# Reshaping a minibinder against a CMD domain protein

How can a small protein cover a stretch of nonpolar helical surface while accommodating the charged side chains among it? That was the problem posed by this site on an Avi_7170 family CMD domain protein from Hyphomicrobiales, where leucine, methionine and alanine lay alongside glutamate, arginine and lysine.

Target sequence: MTDVSATLVAKLAHLRPTDEVVRALAQRAELVALSDASAEAVLAPEDPGGLPHAVRGIIAVRASERLGDETMKDHYYQRFTTCDDWYDHAGLADPDTFSGDERLDALLRHADRLIAAPKTATREHVEALKAAGVAEADIVRLAELCAFLGYQSRLVIGLRLMKTSMEKSA

Starting 74-residue minibinder: MRRRLGDFKSKAELAAFLERGLSDPTPEEKEELEEVIQEAIREGKLGDLIAAAAYLGAREAFKFFPKRFKKIMK

In silico complex, binder last:
């Protein structure tokens, strides 16, 4: 029997083992496993390409802040601090800050756009990334990361709402 | 017109309803969503709402992870 209450999805959604929503989530254990495995694949891939783990980490922190999600932000900041080069990027946790490095700042601006308005990405935005030295493969990697973070946020917010609604009826 | 849980004909339709309740809802929209959640609890169908929330989140991710998210999009 899979204990979904010990998963990342449950942690982010503030679920306790005794919450009734956990029983319904346990019937969807494959979805939970998919979600947690996908977090590892986008945050800490074995081959990060041109998006090192620390850069993925700080992007997840910025995304959590932009989404207004304190629990995701705390989780992704803690994870970010486990990366070898995390200290070099820690000042970028505020999404209004930038590094001054052309390539990194292009990645950050694009990630911020994908989180805020995912359907607004244009060919001009992609060309700006290439002009700043971002390879096409890394543009895809960035889009994958941001799309996952958006997915996780929506699922978690929905679960929190269901938990809160159940508590009101108790 | 108040929507009831049985009025939704698909996961996508339920996800669209859930999206409105999560995005700056009016007091009436918030109350309507809460009633649908309560109905799902009573009928043992909270799993359908979980699937709808996952569907709502997966719409963009599916473009990049089609194999991972295929089942959610059904």
């Amino acid at each position: 029997m899979t204990d979904v209450s010990a998963t990342l999805v449950a942690k982010l959604a503030h679920l306790r083992p005794t919450d009734e929503v956990v029983r319904a989530l346990a019937q969807r254990a494959e979805l939970v496993a998919l979600s947690d495995a996908s977090a590892e694949a986008v945050l800490a891939p074995e081959d990060p390409g041109g998006l090192p783990h620390a850069v993925r980490g700080i992007i997840a922190v910025r995304a959590s802040e932009r989404l207004g999600d304190e629990t995701m932000k705390d989780h992704y900041y803690q994870r970010f601090t486990t990366c070898d080069d995390w200290y070099d990027h820690a000042g970028l946790a505020d999404p209004d800050t930038f590094s001054g490095d052309e390539r990194l700042d292009a990645l950050l601006r694009h990630a911020d756009r994908l989180i805020a308005a995912p359907k607004t990405a244009t060919r001009e935005h992609v060309e700006a990334l290439k002009a700043a030295g971002v390879a096409e493969a890394d543009i895809v990697r960035l889009a994958e990361l941001c799309a996952f973070l958006g997915y996780q946020s929506r699922l978690v917010i929905g679960l929190r709402l269901m938990k809160t609604s159940m508590e009101k009826s108790a | 017109m108040r929507r009831r849980l049985g009025d939704f004909k698909s996961k996508a339709e339920l996800a669209a309803f859930l999206e409105r309740g999560l995005s700056d809802p009016t007091p009436e929209e918030k109350e309507e969503l809460e009633e649908v959640i309560q109905e799902a609890i009573r009928e043992g169908k909270l799993g359908d709402l979980i699937a709808a929330a996952a569907y709502l989140g997966a719409r963009e991710a599916f473009k990049f992870f089609p194999k991972r998210f295929k089942k959610i999009m059904k």

All structures and binding outcomes here came from computation, not experiment.

Each variant was built on the template, meaning the best design up to that point, and compared with it. Replacements always refer to the binder.

## F64L

The predicted effect of F64L was negative. In the loop after binder helix 3, phenylalanine had rested against target A143, E144 and A147, whereas leucine made no lasting contact. Small alanines leave room for a broad ring, and leucine probably could not cover the same surface.

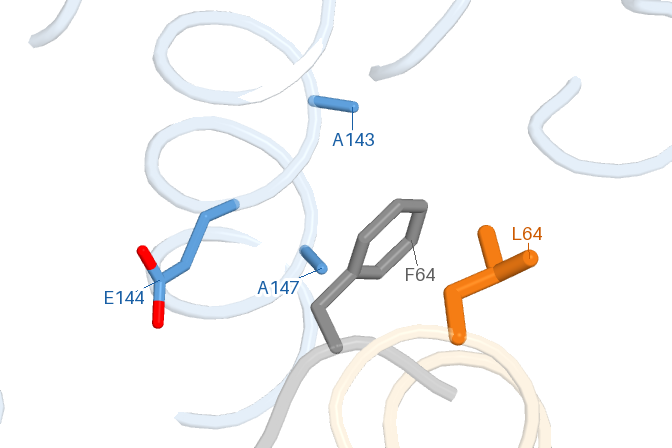
F64L beside target A143, E144 and A147, with the old side chain gray, the new one orange and target residues blue. These views use one predicted model apiece and draw its polar contacts as dashes; some don't hold up in repeat predictions, and the text doesn't count them.

## I37L/F64H

I37L/F64H had a strongly negative predicted effect. Binder I37, in helix 2, had touched target L161 and S165, so the pair altered separate parts of the interface. The variant could not be placed reliably on the target, leaving the cause unresolved.

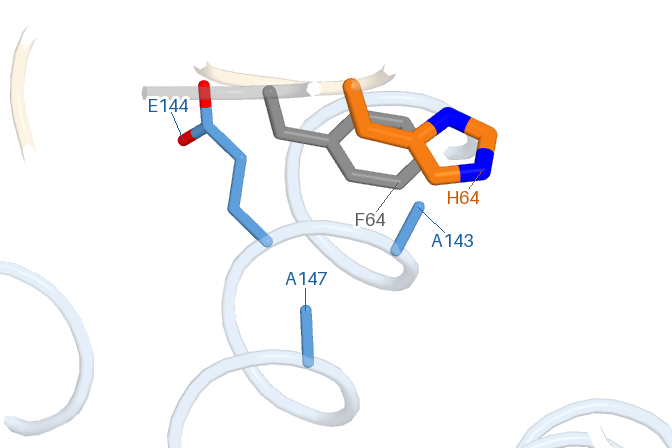
F64H with target A143, E144 and A147.

## I37T/L56F

For I37T/L56F, the predicted effect was negative. Threonine kept target S165 but exchanged L161 for M162, while binder position 56, in helix 3, stayed against target R154. Reduced nonpolar surface at position 37 was one possible cause, though binder A53 also lost contact with target L155.

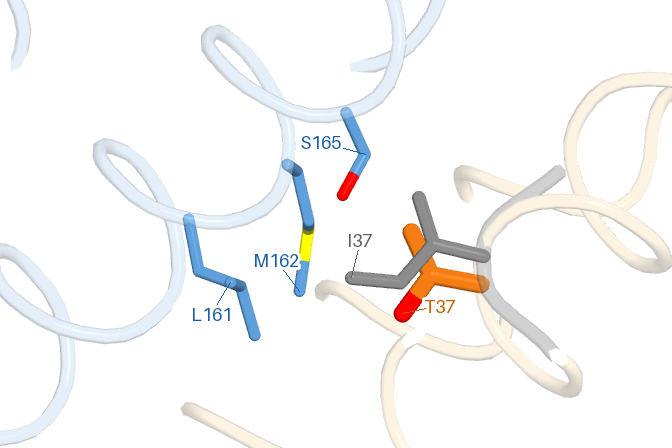
I37T with target L161, M162 and S165.

## G47Y/F64S

G47Y/F64S produced a large negative predicted effect. In binder helix 3, the backbone of G47 had hydrogen-bonded to target R28. Tyrosine may have crowded that spot, and serine removed the loop's ring at position 64, but no dependable complex emerged to distinguish these explanations.

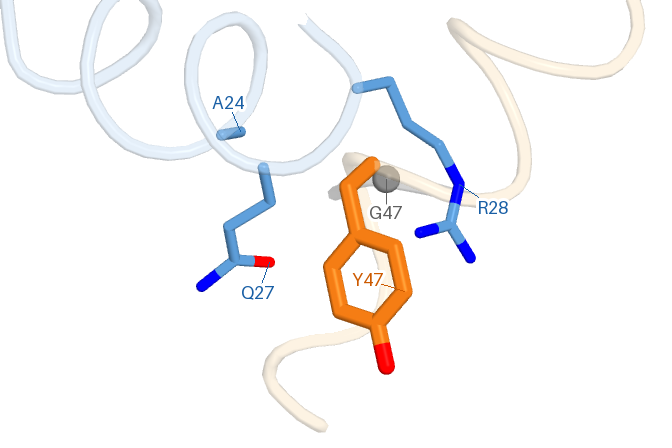
G47Y with target A24, Q27 and R28.

## L18R/I50M

The predicted effect of L18R/I50M was strongly negative. Binder L18, in helix 1, had made no persistent target contact, while I50, in helix 3, had nestled among target A24, L25, L159 and M162. The new binding arrangement was uncertain. Arginine might have disturbed the binder's fold, or methionine might have fitted poorly.

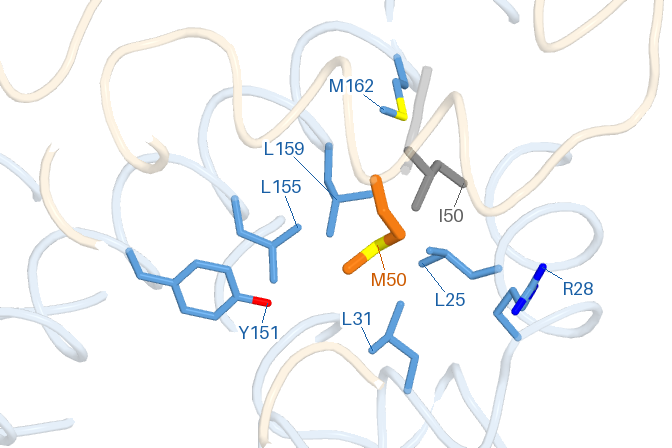
I50M with target L25, R28, L31, Y151, L155, L159 and M162.

## A53V/R68E

With A53V/R68E, the predicted effect was negative. Valine retained alanine's contact with target L155, but glutamate, in binder helix 4, lost arginine's contact with target L34. Binder I72 also parted from target Y151, suggesting a loosened helix, although neither replacement was tested alone.

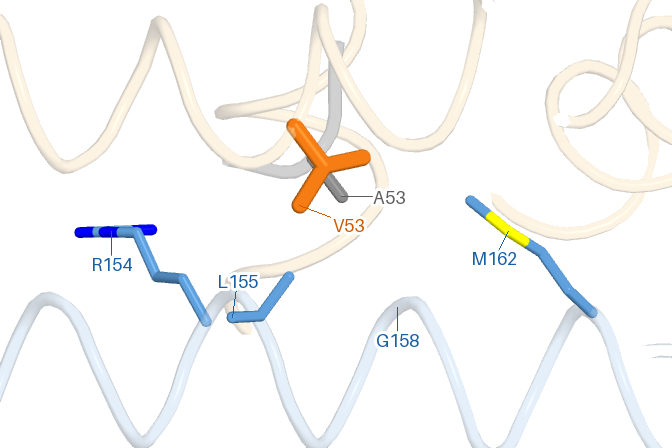
A53V with target R154, L155, G158 and M162.

## I50V

On its own, I50V had a negative predicted effect. Valine kept target L159 and met R28, but no longer reached A24, L25 or M162. Being one carbon smaller than isoleucine, it probably left this hydrophobic pocket underfilled.

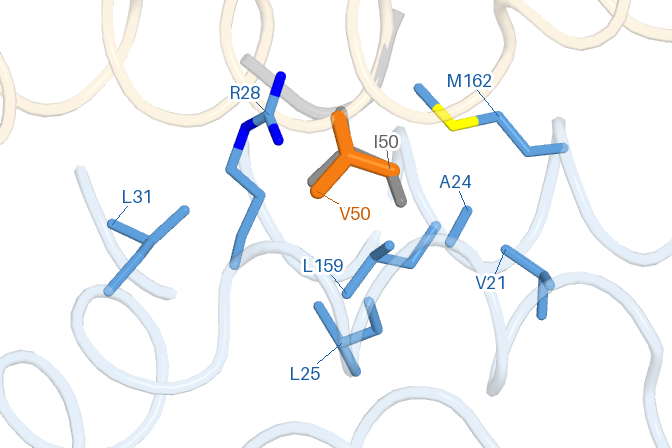
I50V with target residues including A24, L25, R28, L159 and M162.

## I41Y

The predicted effect of I41Y was positive. In binder helix 2, isoleucine had touched target M166, and tyrosine kept that contact while extending to target E20. A long ring with a polar tip plausibly suited this boundary between nonpolar and charged surface. I41Y entered the template.

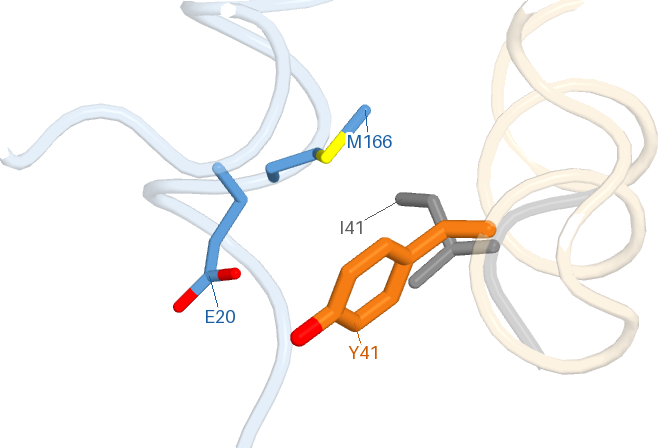
I41Y with target E20 and M166.

## I37N/Y41R

I37N/Y41R gave a negative predicted effect. Arginine preserved tyrosine's contacts and added a salt bridge to target E20. Asparagine, however, lost target L161 and M162, keeping only S165, and binder E34 lost its salt bridge to target K168. The new charge pair apparently did not compensate for the other changes.

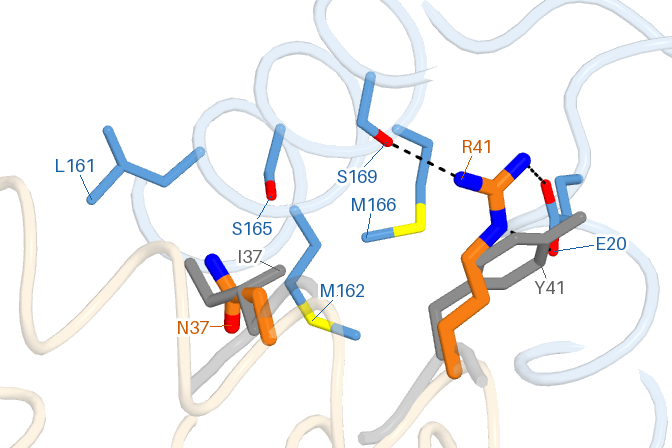
I37N/Y41R with target E20, L161, M162, S165, M166 and S169.

## R68F/I72Y

For R68F/I72Y, the predicted effect was strongly negative. Both original residues in binder helix 4 had leaned on target L34, yet neither aromatic replacement held a consistent contact. Larger side chains bury more surface only when they fit, and these may have displaced the helix.

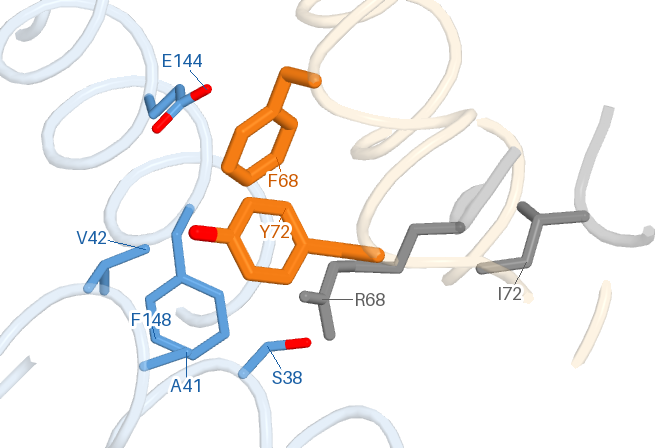
R68F/I72Y, with the old binder overlaid on the new pose, beside target S38, A41, V42, E144 and F148.

## A53R/F64E

A53R/F64E had a large negative predicted effect. Both replacements put charge where nonpolar side chains had met the target: arginine by target L155 and R154, and glutamate by target E144. Burial of charge and like-charge repulsion were plausible costs, but the modelled complex was too uncertain to show either.

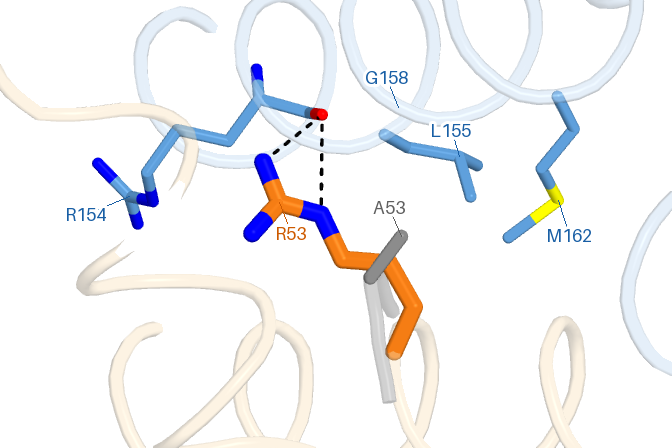
A53R with target R154, L155, G158 and M162.

## A53Q/F69L

The predicted effect of A53Q/F69L was strongly negative. Glutamine kept target L155 and added G158. In binder helix 4, F69 had lain against target L34 and Y151, whereas leucine only grazed L34. The binder's loop also lost contacts with target A147. Either the missing ring or extra bulk at position 53 could have been responsible.

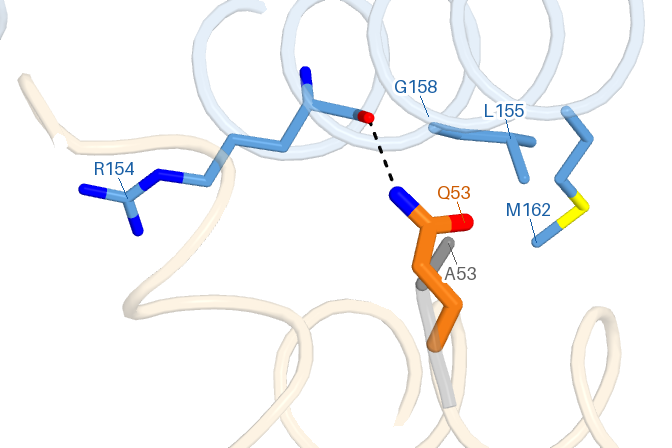
A53Q with target R154, L155, G158 and M162.

## A54S/R68Q

With A54S/R68Q, the predicted effect was large and negative. Serine, in binder helix 3, retained target L31 and gained a hydrogen bond to target Y151. Glutamine kept little of arginine's contact with target L34, and binder A53 lost target L155. A buried hydroxyl must give up its bonds to water, so the new hydrogen bond may have offered little net benefit.

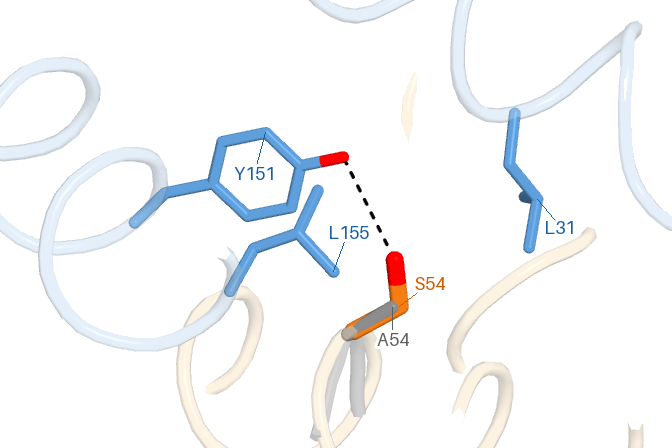
A54S with target L31, Y151 and L155.

## L33I/A61N

L33I/A61N had a positive predicted effect. In binder helix 2, isoleucine only brushed target L161, which leucine had contacted more fully. In the loop, asparagine remained against target A147. Binder E34 gained packing against target S165 and K168, while binder A58 and F65 lost contacts. These mixed changes did not clearly explain the gain, and both replacements joined I41Y in the template.

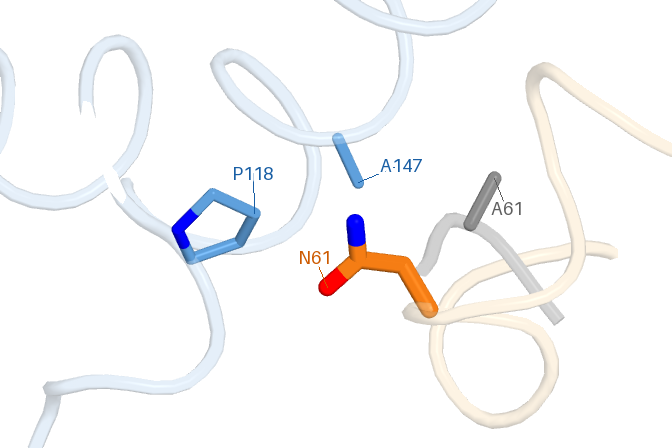
A61N, with the old binder overlaid on the new pose, beside target P118 and A147.

## E34D/R68H

For E34D/R68H, the predicted effect was negative. Aspartate, in binder helix 2, kept the salt bridge to target K168 and added hydrogen bonding to target S165. Histidine hydrogen-bonded to target S38 but gave up arginine's salt bridge to target E30 and its contact with L34. Binder E60 also switched from target K119 to R154. The new bonds seemingly fell short of what they replaced.

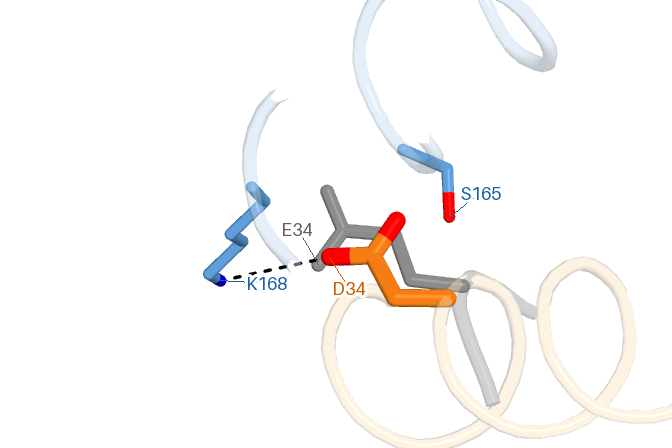
E34D with target S165 and K168.

## I72N

The single replacement I72N had a strongly negative predicted effect. Asparagine touched the same target residues as isoleucine, E30, L31 and L34, so the contacts alone did not explain it. A likely reason was the cost of holding a polar amide against leucine side chains, which offer no hydrogen bonds.

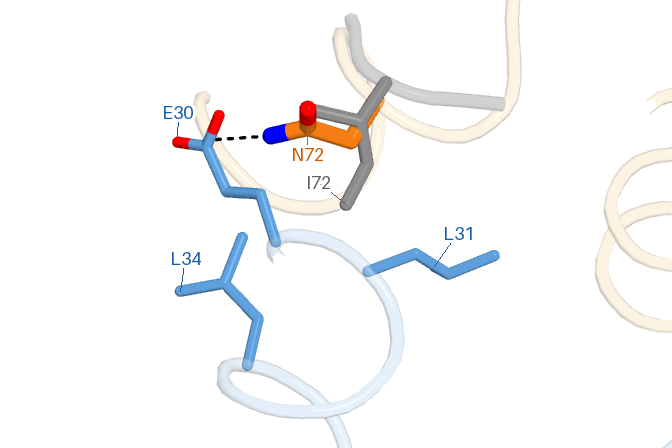
I72N with target E30, L31 and L34.

## Q38K/I72L

With Q38K/I72L, the predicted effect was positive. In binder helix 2, lysine lost glutamine's hydrogen bond to the backbone of target S165 and merely skimmed that region. Leucine kept target E30, L31 and L34 and gained a backbone hydrogen bond to target R28. It may have seated helix 4 better, although its contribution was not isolated. Both replacements were carried into the template.

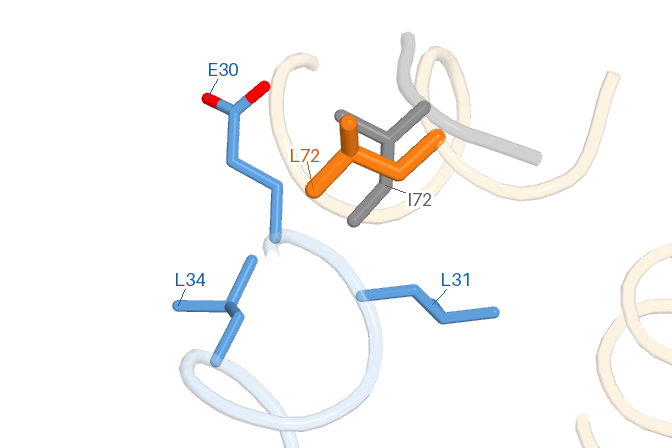
I72L with target E30, L31 and L34.

## D48L/F65H

The predicted effect of D48L/F65H was strongly negative. Leucine, in binder helix 3, removed aspartate's salt bridge to target R28. In the loop, histidine lost phenylalanine's contacts with target A147 and Y151. Binder F62 moved onto those residues, but apparently could not offset the combined losses.

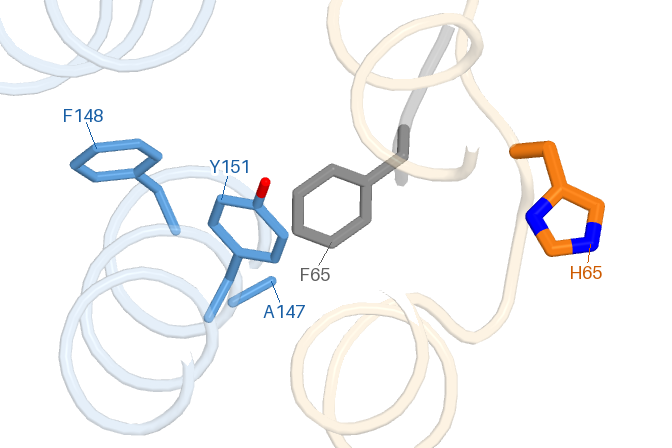
F65H with target A147, F148 and Y151.

## The final design: L33I/Q38K/I41Y/A61N/I72L

The best design was the template left by Q38K/I72L. Relative to the start, its five replacements had a large positive predicted effect, and its interface was modelled with confidence.

Final sequence: MRRRLGDFKSKAELAAFLERGLSDPTPEEKEEIEEVIKEAYREGKLGDLIAAAAYLGARENFKFFPKRFKKLMK

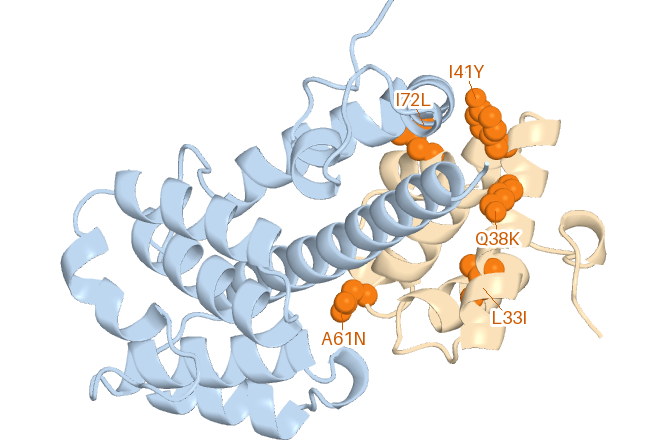
The final complex, with the target pale blue, the binder pale orange and side chains that differ from the start as orange spheres.

## What this target wanted from a binder

The predictions favored closely fitted nonpolar side chains. The clearest evidence came from single replacements in the binder: isoleucine over valine at 50, amid target A24, L25, L159 and M162; phenylalanine over leucine at 64, across target A143, E144 and A147; and isoleucine over asparagine at 72, against target L31 and L34, where leucine also served. Tyrosine was favored over isoleucine at 41, spanning target E20 and M166.

Paired replacements gave weaker support for keeping binder I37 against target L161 and M162, small residues at 47, 53 and 54, and phenylalanines at 65 and 69 beside target Y151. Complementary charges accompanied this packing in the final model, with binder D48, E34 and E60 bridging to target R28, K168 and K119, respectively.

The predictions argued against shrinking the hydrophobic anchors or making them polar and, less certainly, against enlarging helix 3's small residues, replacing binder R68, or putting rings at both 68 and 72. They did not favor variants that gained a hydrogen bond or salt bridge while surrendering established nonpolar packing.